Designing an antibody Fv against a MafI family immunity protein

The target was a MafI family immunity protein: MERYVYLRSLITALLEDSPLTREEVIEDVRHLMSVGEEELAFYTMCSWLYEDALSITSSYYKRLVFAADELGTPESIRKLDELIEG

The starting Fv, numbered sequentially along each chain, was: VH: QVQLQQSGPRLVRPSQTLSLTCAISGDSITNSTVAWSWIRQSPSRGLEWLGRTKYNSRWRNDYAVSVKSRITVNPDTSRNQFTLQLNSVTPEDTALYYCARAKKGERYDSRYLDYWGQGTLVTVSS VL: QSALTQPASVSGSPGQSITISCTGTSSDIGRGGPVSWYQQHPDKAPKVLLYEVSKRPSGVSSRFSGSKSGNTASLTISGLQAEDQADYHCSSFLGFGSFVFGGGTKLTVL

Structure prediction before any mutation:
């Protein structure tokens, strides 16, 4: 599997399981992946989780941490641990 | 339609607390689609974002690293206003201070400052 | 340190086009960070001209246009007019509520 296909599938699964409901954000993330901007797509998704203060589970957060490491973008998940329920 | 009206003292002594108020008309401080921000401007550093407060189910504050240890932004829902407090000021805090509304753009994680207060020149001097 | 770089001044004659550059890094503009531009007349607050690189808010003249390539964003003012004489600031949203600004460019209309 090509690395970009792997990264895109990883972000797609995170997006589908995310609490995001804003159609414009979901479309932007998918568009960015379609043009080869996987890192920016992931950053965009994470930034909107934070901006909308959307609650996430501890397990979802761990998936975000894994994806950030795979993409080499730890800044994308900064402060997202504040969104964990409980 | 949205207007931001600033008030507060213009002269502050070193080591004291700078305190400014921004009153909002034409919008609500609890509007969850925007954030309420403080920016300052000086000849040596230009425009510098200081911090914000934002309501979305609860109040969340974010501050610039350079001032994080000294800054507080407080919302006041009953007066539809928010304040800036900057502790332990030095002459380097002399600047023109603005409040501004940060609005979401249409694509990407994008924000821009669509309404600004009139500005308050604060001098820190003994 | 994390400030965006703009030329200190530019000038042009009425009717000309001028371009103001704004250069950042791979950590802001180069990462695809959103860029906005603000016009500031003397003794006035800044006013937004462009957001998301090239989009104009309602009421902003189509004479103002924007672009981005790599780490550099550009503001172009066509059909330069005397009232365009002002300071111009670029900004990039860094996420998590924060912004970085350029040092500003003074435009003189001769």
């Amino acid at each position: 599997m090509e690395r970009y296909v792997y990264l895109r599938s990883l972000i797609t699964a995170l997006l589908e399981d995310s609490p995001l409901t804003r159609e414009e954000v979901i479309e932007d993330v998918r568009h960015l992946m379609s043009v080869g901007e996987e890192e920016l797509a992931f950053y965009t998704m994470c930034s909107w989780l934070y901006e909308d203060a959307l609650s996430i589970t501890s397990s979802y957060y761990k998936r975000l941490v894994f994806a950030a490491d795979e993409l080499g973008t730890p800044e994308s998940i900064r402060k997202l641990d504040e969104l964990i329920e409980g | 339609q949205v207007q931001l009206q600033q008030s507060g003292p213009r002269l502050v002594r070193p080591s004291q607390t700078l305190s400014l108020t921004c009153a909002i008309s034409g919008d609500s401080i609890t509007n969850s689609t925007v954030a309420w921000s403080w920016i300052r401007q000086s000849p040596s550093r230009g425009l510098e974002w200081l911090g914000r407060t934002k309501y979305n189910s609860r109040w969340r504050n974010d501050y610039a690293v350079s001032v994080k240890s000294r800054i507080t932004v407080n919302p006041d829902t009953s007066r539809n206003q928010f304040t800036l407090q900057l502790n332990s000021v030095t002459p380097e805090d002399t600047a023109l201070y603005y409040c501004a509304r940060a609005k979401k753009g249409e694509r990407y994680d994008s924000r821009y400052l669509d309404y600004w207060g009139q500005g308050t020149l604060v001098t820190v001097s003994s | 340190q994390s400030a965006l770089t703009q030329p200190a001044s530019v000038s042009g004659s009425p009717g000309q086009s001028i371009t103001i550059s704004c250069t950042g890094t791979s950590s802001d503009i180069g990462r695809g960070g959103p860029v906005s531009w603000y016009q500031q007349h003397p003794d006035k607050a800044p006013k937004v001209l462009l957001y998301e690189v090239s989009k104009r808010p309602s009421g902003v003249s189509s004479r103002f246009s924007g672009s981005k390539s790599g780490n550099t964003a550009s503001l172009t003012i066509s059909g330069l007019q005397a009232e365009d004489q002002a300071d111009y600031h670029c900004s990039s949203f860094l996420g998590f509520g924060s912004f970085v600004f350029g040092g500003g460019t003074k435009l003189t209309v001769l």

All structures, and all verdicts on whether a swap helped binding, were computed rather than measured.

When alanine in place of heavy Lys54 and lysine in place of heavy Arg107 were introduced, predicted binding was essentially unchanged. Lys54 had only grazed target Glu51, and alanine made no lasting contact. Position 107 traded a faint touch on target Asp28 for one on Trp48. There was apparently little to lose, and the starting sequence remained the working design.

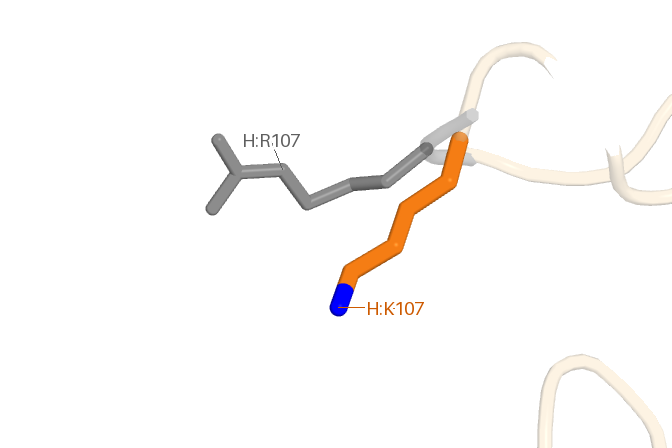
Lysine in place of heavy Arg107, with the old binder laid onto the new pose; old side chains are gray, new ones orange and target residues blue, though none is near enough to appear here. These views use one predicted model apiece and draw its polar contacts as dashes; a bond that most other predictions lack is treated as absent in the text.

In terms of predicted binding, glycine in place of heavy Arg60 and leucine in place of heavy Tyr108 made the candidate inferior to the working design. Arg60 had rested against target Tyr50 and formed a salt bridge with Glu82, neither of which glycine can do. The Tyr108 backbone had hydrogen-bonded to target Trp48. The candidate could not be placed reliably on the target, so its new contacts were unknown.

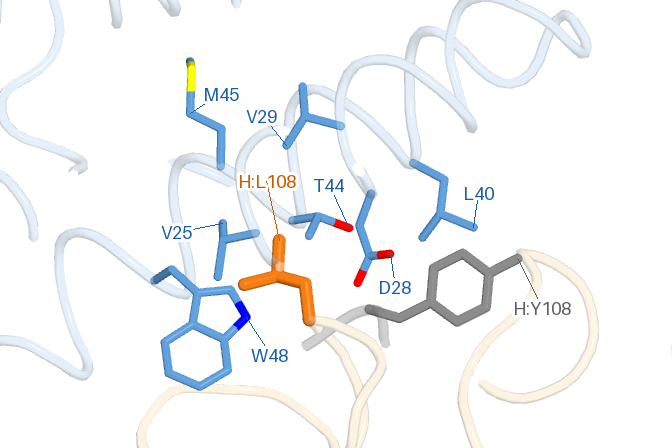
Leucine in place of heavy Tyr108, laid onto the earlier pose near target Asp28, Leu40, Thr44 and Trp48.

A candidate carrying aspartate in place of heavy Ser32, phenylalanine in place of heavy Asp109 and tyrosine in place of light Gly32 was predicted to far outperform the working design. In CDR-H3, Asp109 had only skimmed the surface. In the shifted pose, phenylalanine lay against target Ser47, Trp48 and Glu51 and made a backbone hydrogen bond to Tyr43.

In CDR-H1, the previously idle position 32 gained a salt bridge and a backbone hydrogen bond to target Arg22. In CDR-L1, where glycine had brushed target Leu40, tyrosine covered Glu39, Leu40 and Tyr43 and hydrogen-bonded to Glu39. The two rings plausibly filled space along the target helix, though no swap could be credited alone. All three were carried forward.

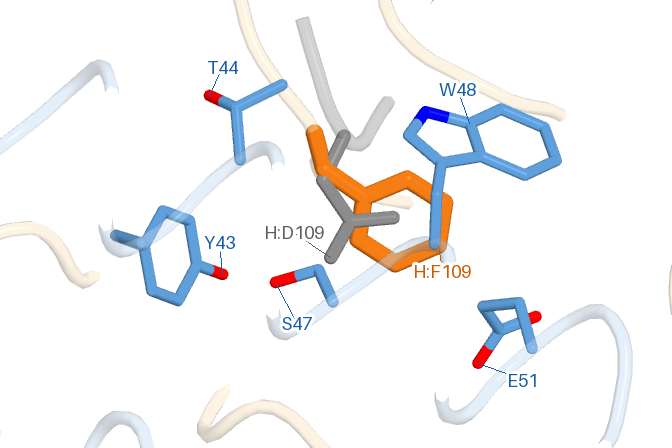
Phenylalanine in place of heavy Asp109, with target Tyr43, Thr44, Ser47, Trp48 and Glu51.

Next, tyrosine in place of heavy Asp32 and glutamine in place of heavy Phe109 were examined. Predicted binding was greatly diminished. Tyrosine lost both bonds to target Arg22. Glutamine still lay against target Thr44, Ser47 and Trp48, but a polar amide was probably a poor substitute for a ring there. The pose moved, and heavy Lys54 lost its salt bridge to target Asp52.

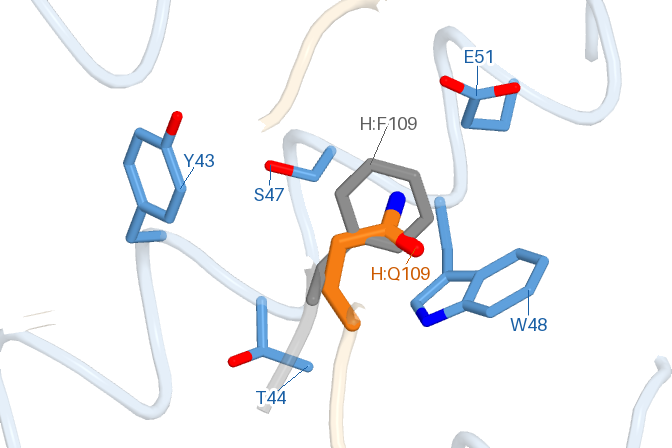
Glutamine in place of heavy Phe109, with target Tyr43, Thr44, Ser47, Trp48 and Glu51.

With arginine in place of heavy Tyr108 and tyrosine in place of light Gly33, modelled binding was preserved. Tyr108 had leaned on target Leu40 and Tyr43, whereas arginine paired with Asp28. Light Tyr33 took over the Leu40 and Tyr43 contacts, where glycine had offered nothing steady. The pose shifted and heavy Asp32 let go of target Arg22, so gains and losses may have cancelled. Neither swap was kept.

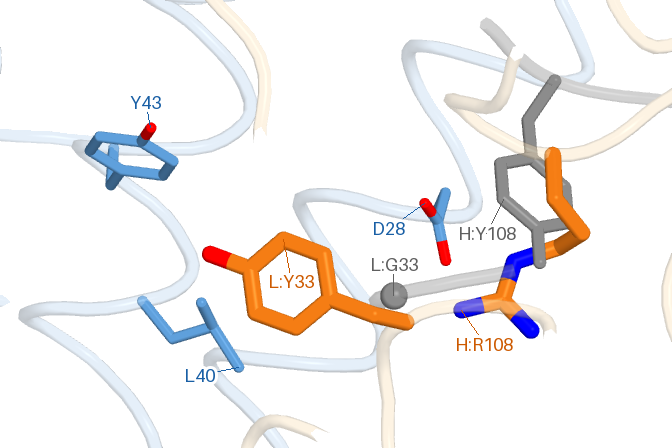
Arginine in place of heavy Tyr108 and tyrosine in place of light Gly33, with target Asp28, Leu40 and Tyr43 and the old binder overlaid.

In the model, phenylalanine in place of heavy Tyr108 and tyrosine in place of heavy Arg111 left the candidate far worse at binding. Phenylalanine no longer covered target Leu40 and Tyr43 and only grazed Asp28. Tyr111 touched and hydrogen-bonded to target Glu51, but could not supply arginine's salt bridge. Losing a countercharge on this acidic patch may have mattered, and heavy Asp32 also parted from target Arg22.

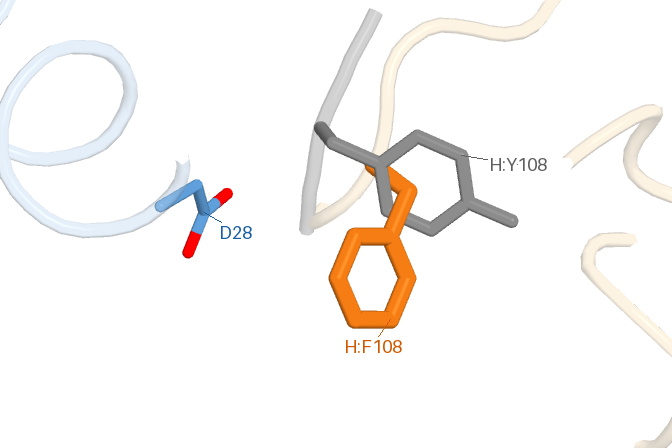
Phenylalanine in place of heavy Tyr108, with target Asp28 and the old binder overlaid.

When tyrosine in place of Asp32, asparagine in place of Arg52 and tyrosine in place of Phe109 entered the heavy chain, computed binding was sharply weakened. The first two swaps removed salt bridges to target Arg22 and Glu51 and offered no steady replacement. In the altered pose, Tyr109 kept only target Trp48 as a partner. Any cost of its added hydroxyl could not be separated from the lost charge pairs.

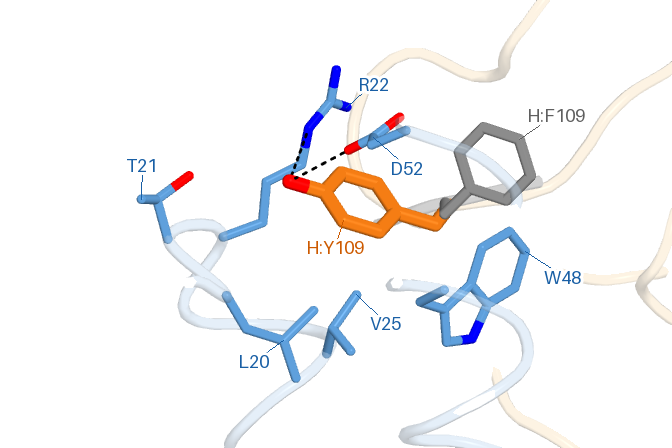
Tyrosine in place of heavy Phe109, with target Arg22, Val25, Trp48 and Asp52 and the old binder overlaid.

For predicted binding, valine in place of heavy Thr33 and arginine in place of heavy Tyr108 made the candidate superior to the working design. The swapped residues' own contacts did not explain this: valine, like threonine, hardly reached target Arg22, and arginine kept Leu40 but gave up Tyr43. The benefit may have come from CDR-H3 settling differently. Heavy Lys104 now paired with target Glu24, heavy Arg107 met target His31, and heavy Phe109 traded its backbone bond to target Tyr43 for packing. Both swaps were kept.

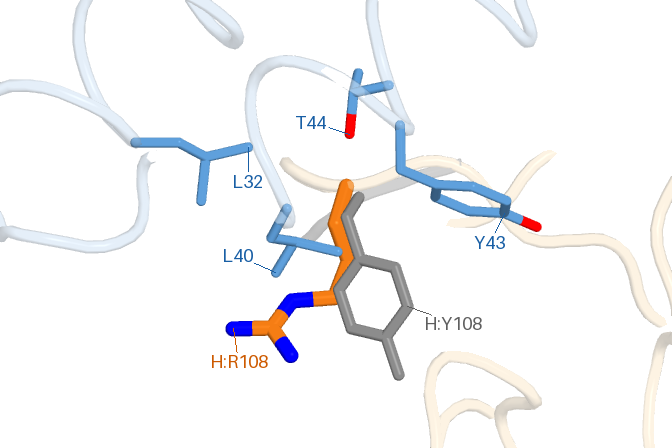
Arginine in place of heavy Tyr108, with target Leu32, Leu40, Tyr43 and Thr44.

Asparagine in place of heavy Arg107 and lysine in place of light Phe96 were then examined. Predicted binding fell steeply. The shorter asparagine lost the hydrogen bond and packing with target His31. In CDR-L3, Phe96 had nestled against target Tyr50, Arg78 and Lys79. Lysine kept the first two and bonded to the target Glu75 backbone as the pose shifted, but its positive charge probably sat badly beside two basic residues.

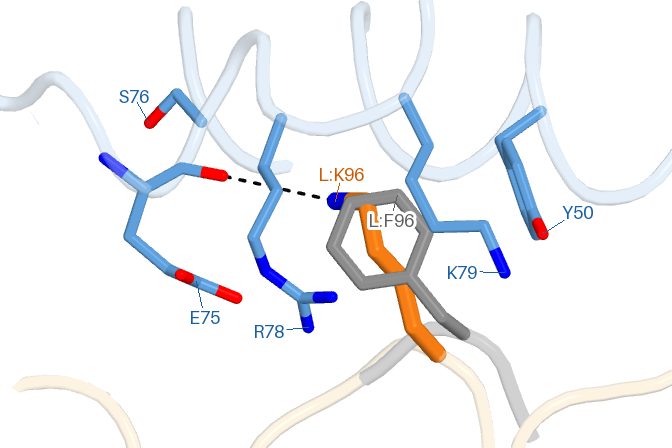
Lysine in place of light Phe96, with target Tyr50, Glu75, Ser76, Arg78 and Lys79.

With lysine in place of heavy Asn56 and serine in place of heavy Phe109, modelled binding was greatly diminished. Lysine, in CDR-H2, touched target Asp52 and Ala53 but lacked asparagine's hydrogen bond to the Asp52 backbone. Phe109 had spanned target Tyr43, Thr44, Ser47, Trp48 and Glu51, while the small serine reached only Trp48. New salt bridges elsewhere in the shifted pose apparently did not compensate.

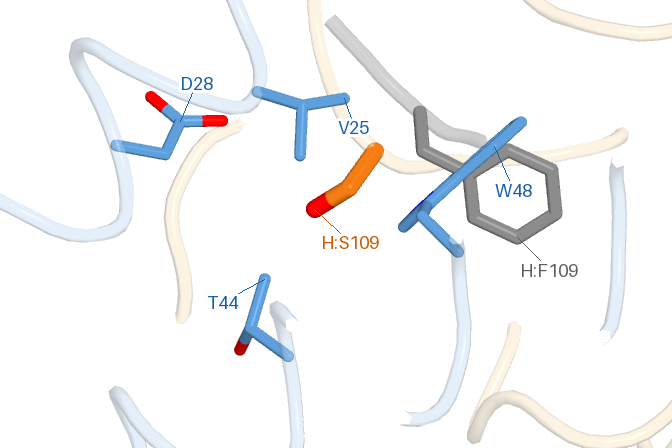
Serine in place of heavy Phe109, with target Val25, Asp28, Thr44 and Trp48 and the old binder overlaid.

In the model, three heavy swaps, tyrosine in place of Asn56, tryptophan in place of Arg108 and asparagine in place of Arg111, left the candidate worse at binding. Tyr56 exchanged the bond to target Asp52 for one to Thr21 and lay against Arg22 and Asp52. Trp108 kept target Leu40 and added Trp48. Asn111, however, lost the salt bridge to target Glu51, and neighbouring CDR-H3 residues shed contacts, which may have outweighed the new packing.

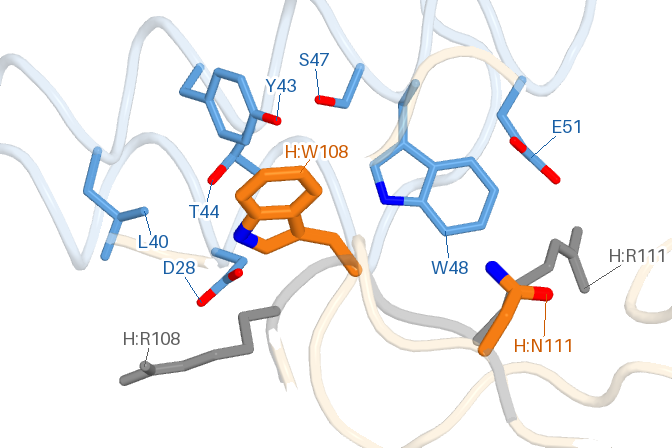
Tryptophan in place of heavy Arg108 and asparagine in place of heavy Arg111, with target Leu40, Trp48 and Glu51 and the old binder overlaid.

When leucine in place of heavy Arg111 and methionine in place of light Phe96 were introduced, predicted binding was severely weakened. Uncharged leucine scarcely reached target Glu51, arginine's salt bridge partner. Methionine held target Tyr50 and Arg78 but not Lys79. Hydrophobic bulk alone seemed insufficient at one or both positions.

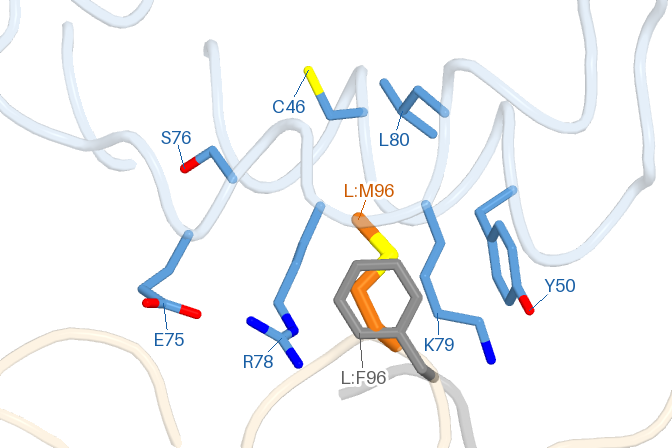
Methionine in place of light Phe96, with target Cys46, Tyr50, Arg78 and Lys79.

In terms of computed binding, leucine in place of heavy Phe109 and glycine in place of light Phe96 made the candidate far inferior to the working design. Leucine retained target Ser47, Trp48 and Glu51 but lost Tyr43 and Thr44. Glycine abandoned target Tyr50, Arg78 and Lys79 and merely brushed Glu51. Removing both rings presumably left too much surface uncovered.

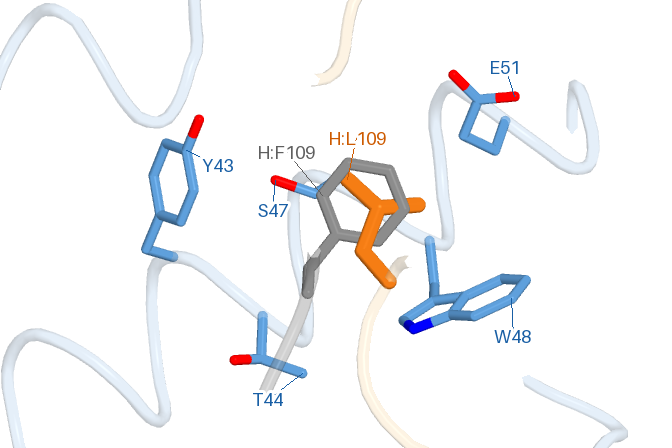
Leucine in place of heavy Phe109, with target Tyr43, Thr44, Ser47, Trp48 and Glu51.

A candidate whose heavy chain carried isoleucine in place of Asp32, phenylalanine in place of Lys104 and glycine in place of Arg107 was predicted to fall far short of the working design. Isoleucine kept the backbone bond to target Arg22 but not the salt bridge. Phe104 lay against target Trp48 and Glu51 without lysine's bridge to Glu24, and Gly107 lost target His31. The new packing apparently could not replace the work of three charged side chains.

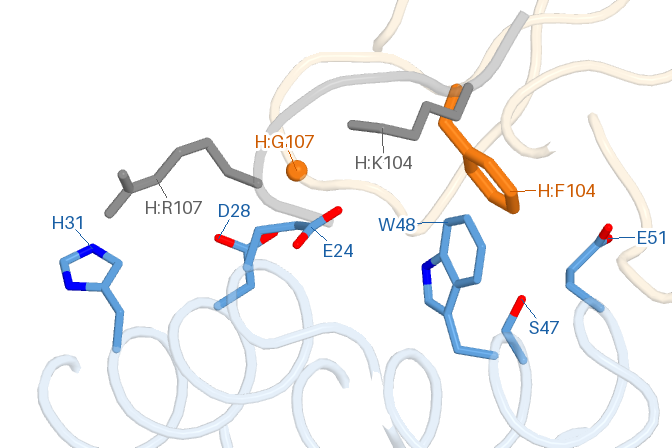
Phenylalanine in place of heavy Lys104 and glycine in place of heavy Arg107, with target Glu24, Asp28, His31, Trp48 and Glu51.

Arginine in place of heavy Lys54 and leucine in place of heavy Phe109 were examined together. Predicted binding dropped sharply. Arginine bonded to the backbone of target Tyr50 and Glu51 but lacked lysine's salt bridge to Asp52. Leucine kept every partner of the ring except target Thr44. These modest changes did not fully explain so large a loss, though the pose also moved and heavy Asp32 released target Arg22.

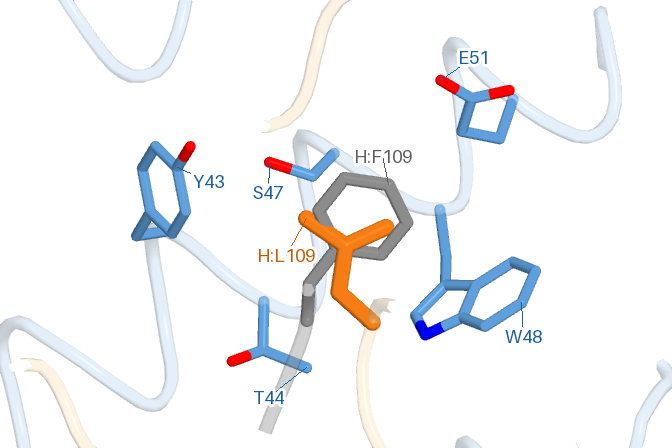
Leucine in place of heavy Phe109, beside target Tyr43, Thr44, Ser47, Trp48 and Glu51.

With valine in place of light Ile29 and aspartate in place of light Leu94, predicted binding was enhanced. Position 29 made no lasting target contact before or after. In CDR-L3, Leu94 had only grazed target Arg78, whereas aspartate formed a salt bridge with it and backbone hydrogen bonds to Tyr43 and Arg78. Charge matching was a plausible cause, although the swap was not tested alone. Heavy Arg108 also gained contacts with target Asp28, Leu32 and Trp48, while heavy Asp32 lost its salt bridge to target Arg22. Both swaps were kept.

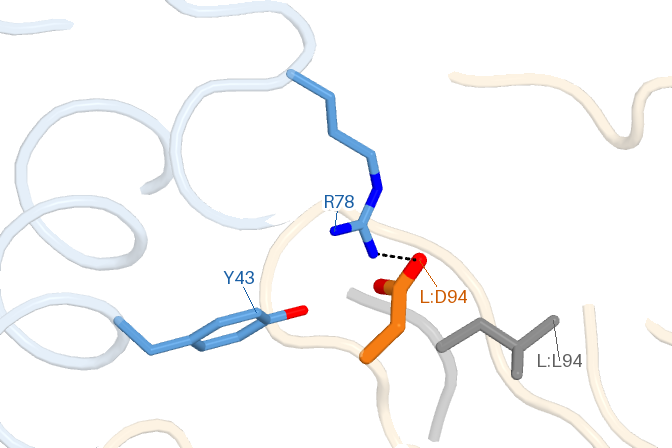
Aspartate in place of light Leu94, with target Tyr43 and Arg78.

This candidate was the best overall, with a confidently modelled interface and predicted binding far better than at the start. It had acquired heavy Asp32, Val33, Arg108 and Phe109, and light Val29, Tyr32 and Asp94.

Its sequence was: VH: QVQLQQSGPRLVRPSQTLSLTCAISGDSITNDVVAWSWIRQSPSRGLEWLGRTKYNSRWRNDYAVSVKSRITVNPDTSRNQFTLQLNSVTPEDTALYYCARAKKGERRFSRYLDYWGQGTLVTVSS VL: QSALTQPASVSGSPGQSITISCTGTSSDVGRYGPVSWYQQHPDKAPKVLLYEVSKRPSGVSSRFSGSKSGNTASLTISGLQAEDQADYHCSSFDGFGSFVFGGGTKLTVL

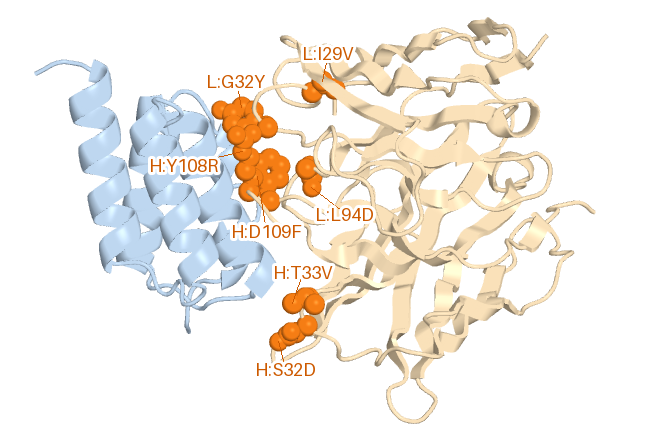
The whole final complex, with the target pale blue, the binder pale orange and side chains that differ from the start as orange spheres.

The predictions favored aromatic rings along the target helix running through Tyr43 and Tyr50. Heavy Phe109 covered target Leu40, Tyr43, Thr44 and Ser47, light Tyr32 met target Glu39 and Tyr43, and light Phe96 reached from that helix to target Arg78.

Around those rings, they favored complementary charges: heavy Arg52 and Arg111 for target Glu51, heavy Arg60 for target Glu82, heavy Asp62 for target Lys79, light Arg31 for target Glu39, and light Asp94 for target Arg78. Heavy Arg108 fitted through packing and backbone bonds. The salt bridge from heavy Asp32 looked dispensable, since the best design lacked it.

The predictions argued against replacing heavy Phe109 or light Phe96, even with other hydrophobic residues, and against removing the arginines facing target Glu51 and Glu82. Every candidate that did so fared worse, although each carried other swaps as well.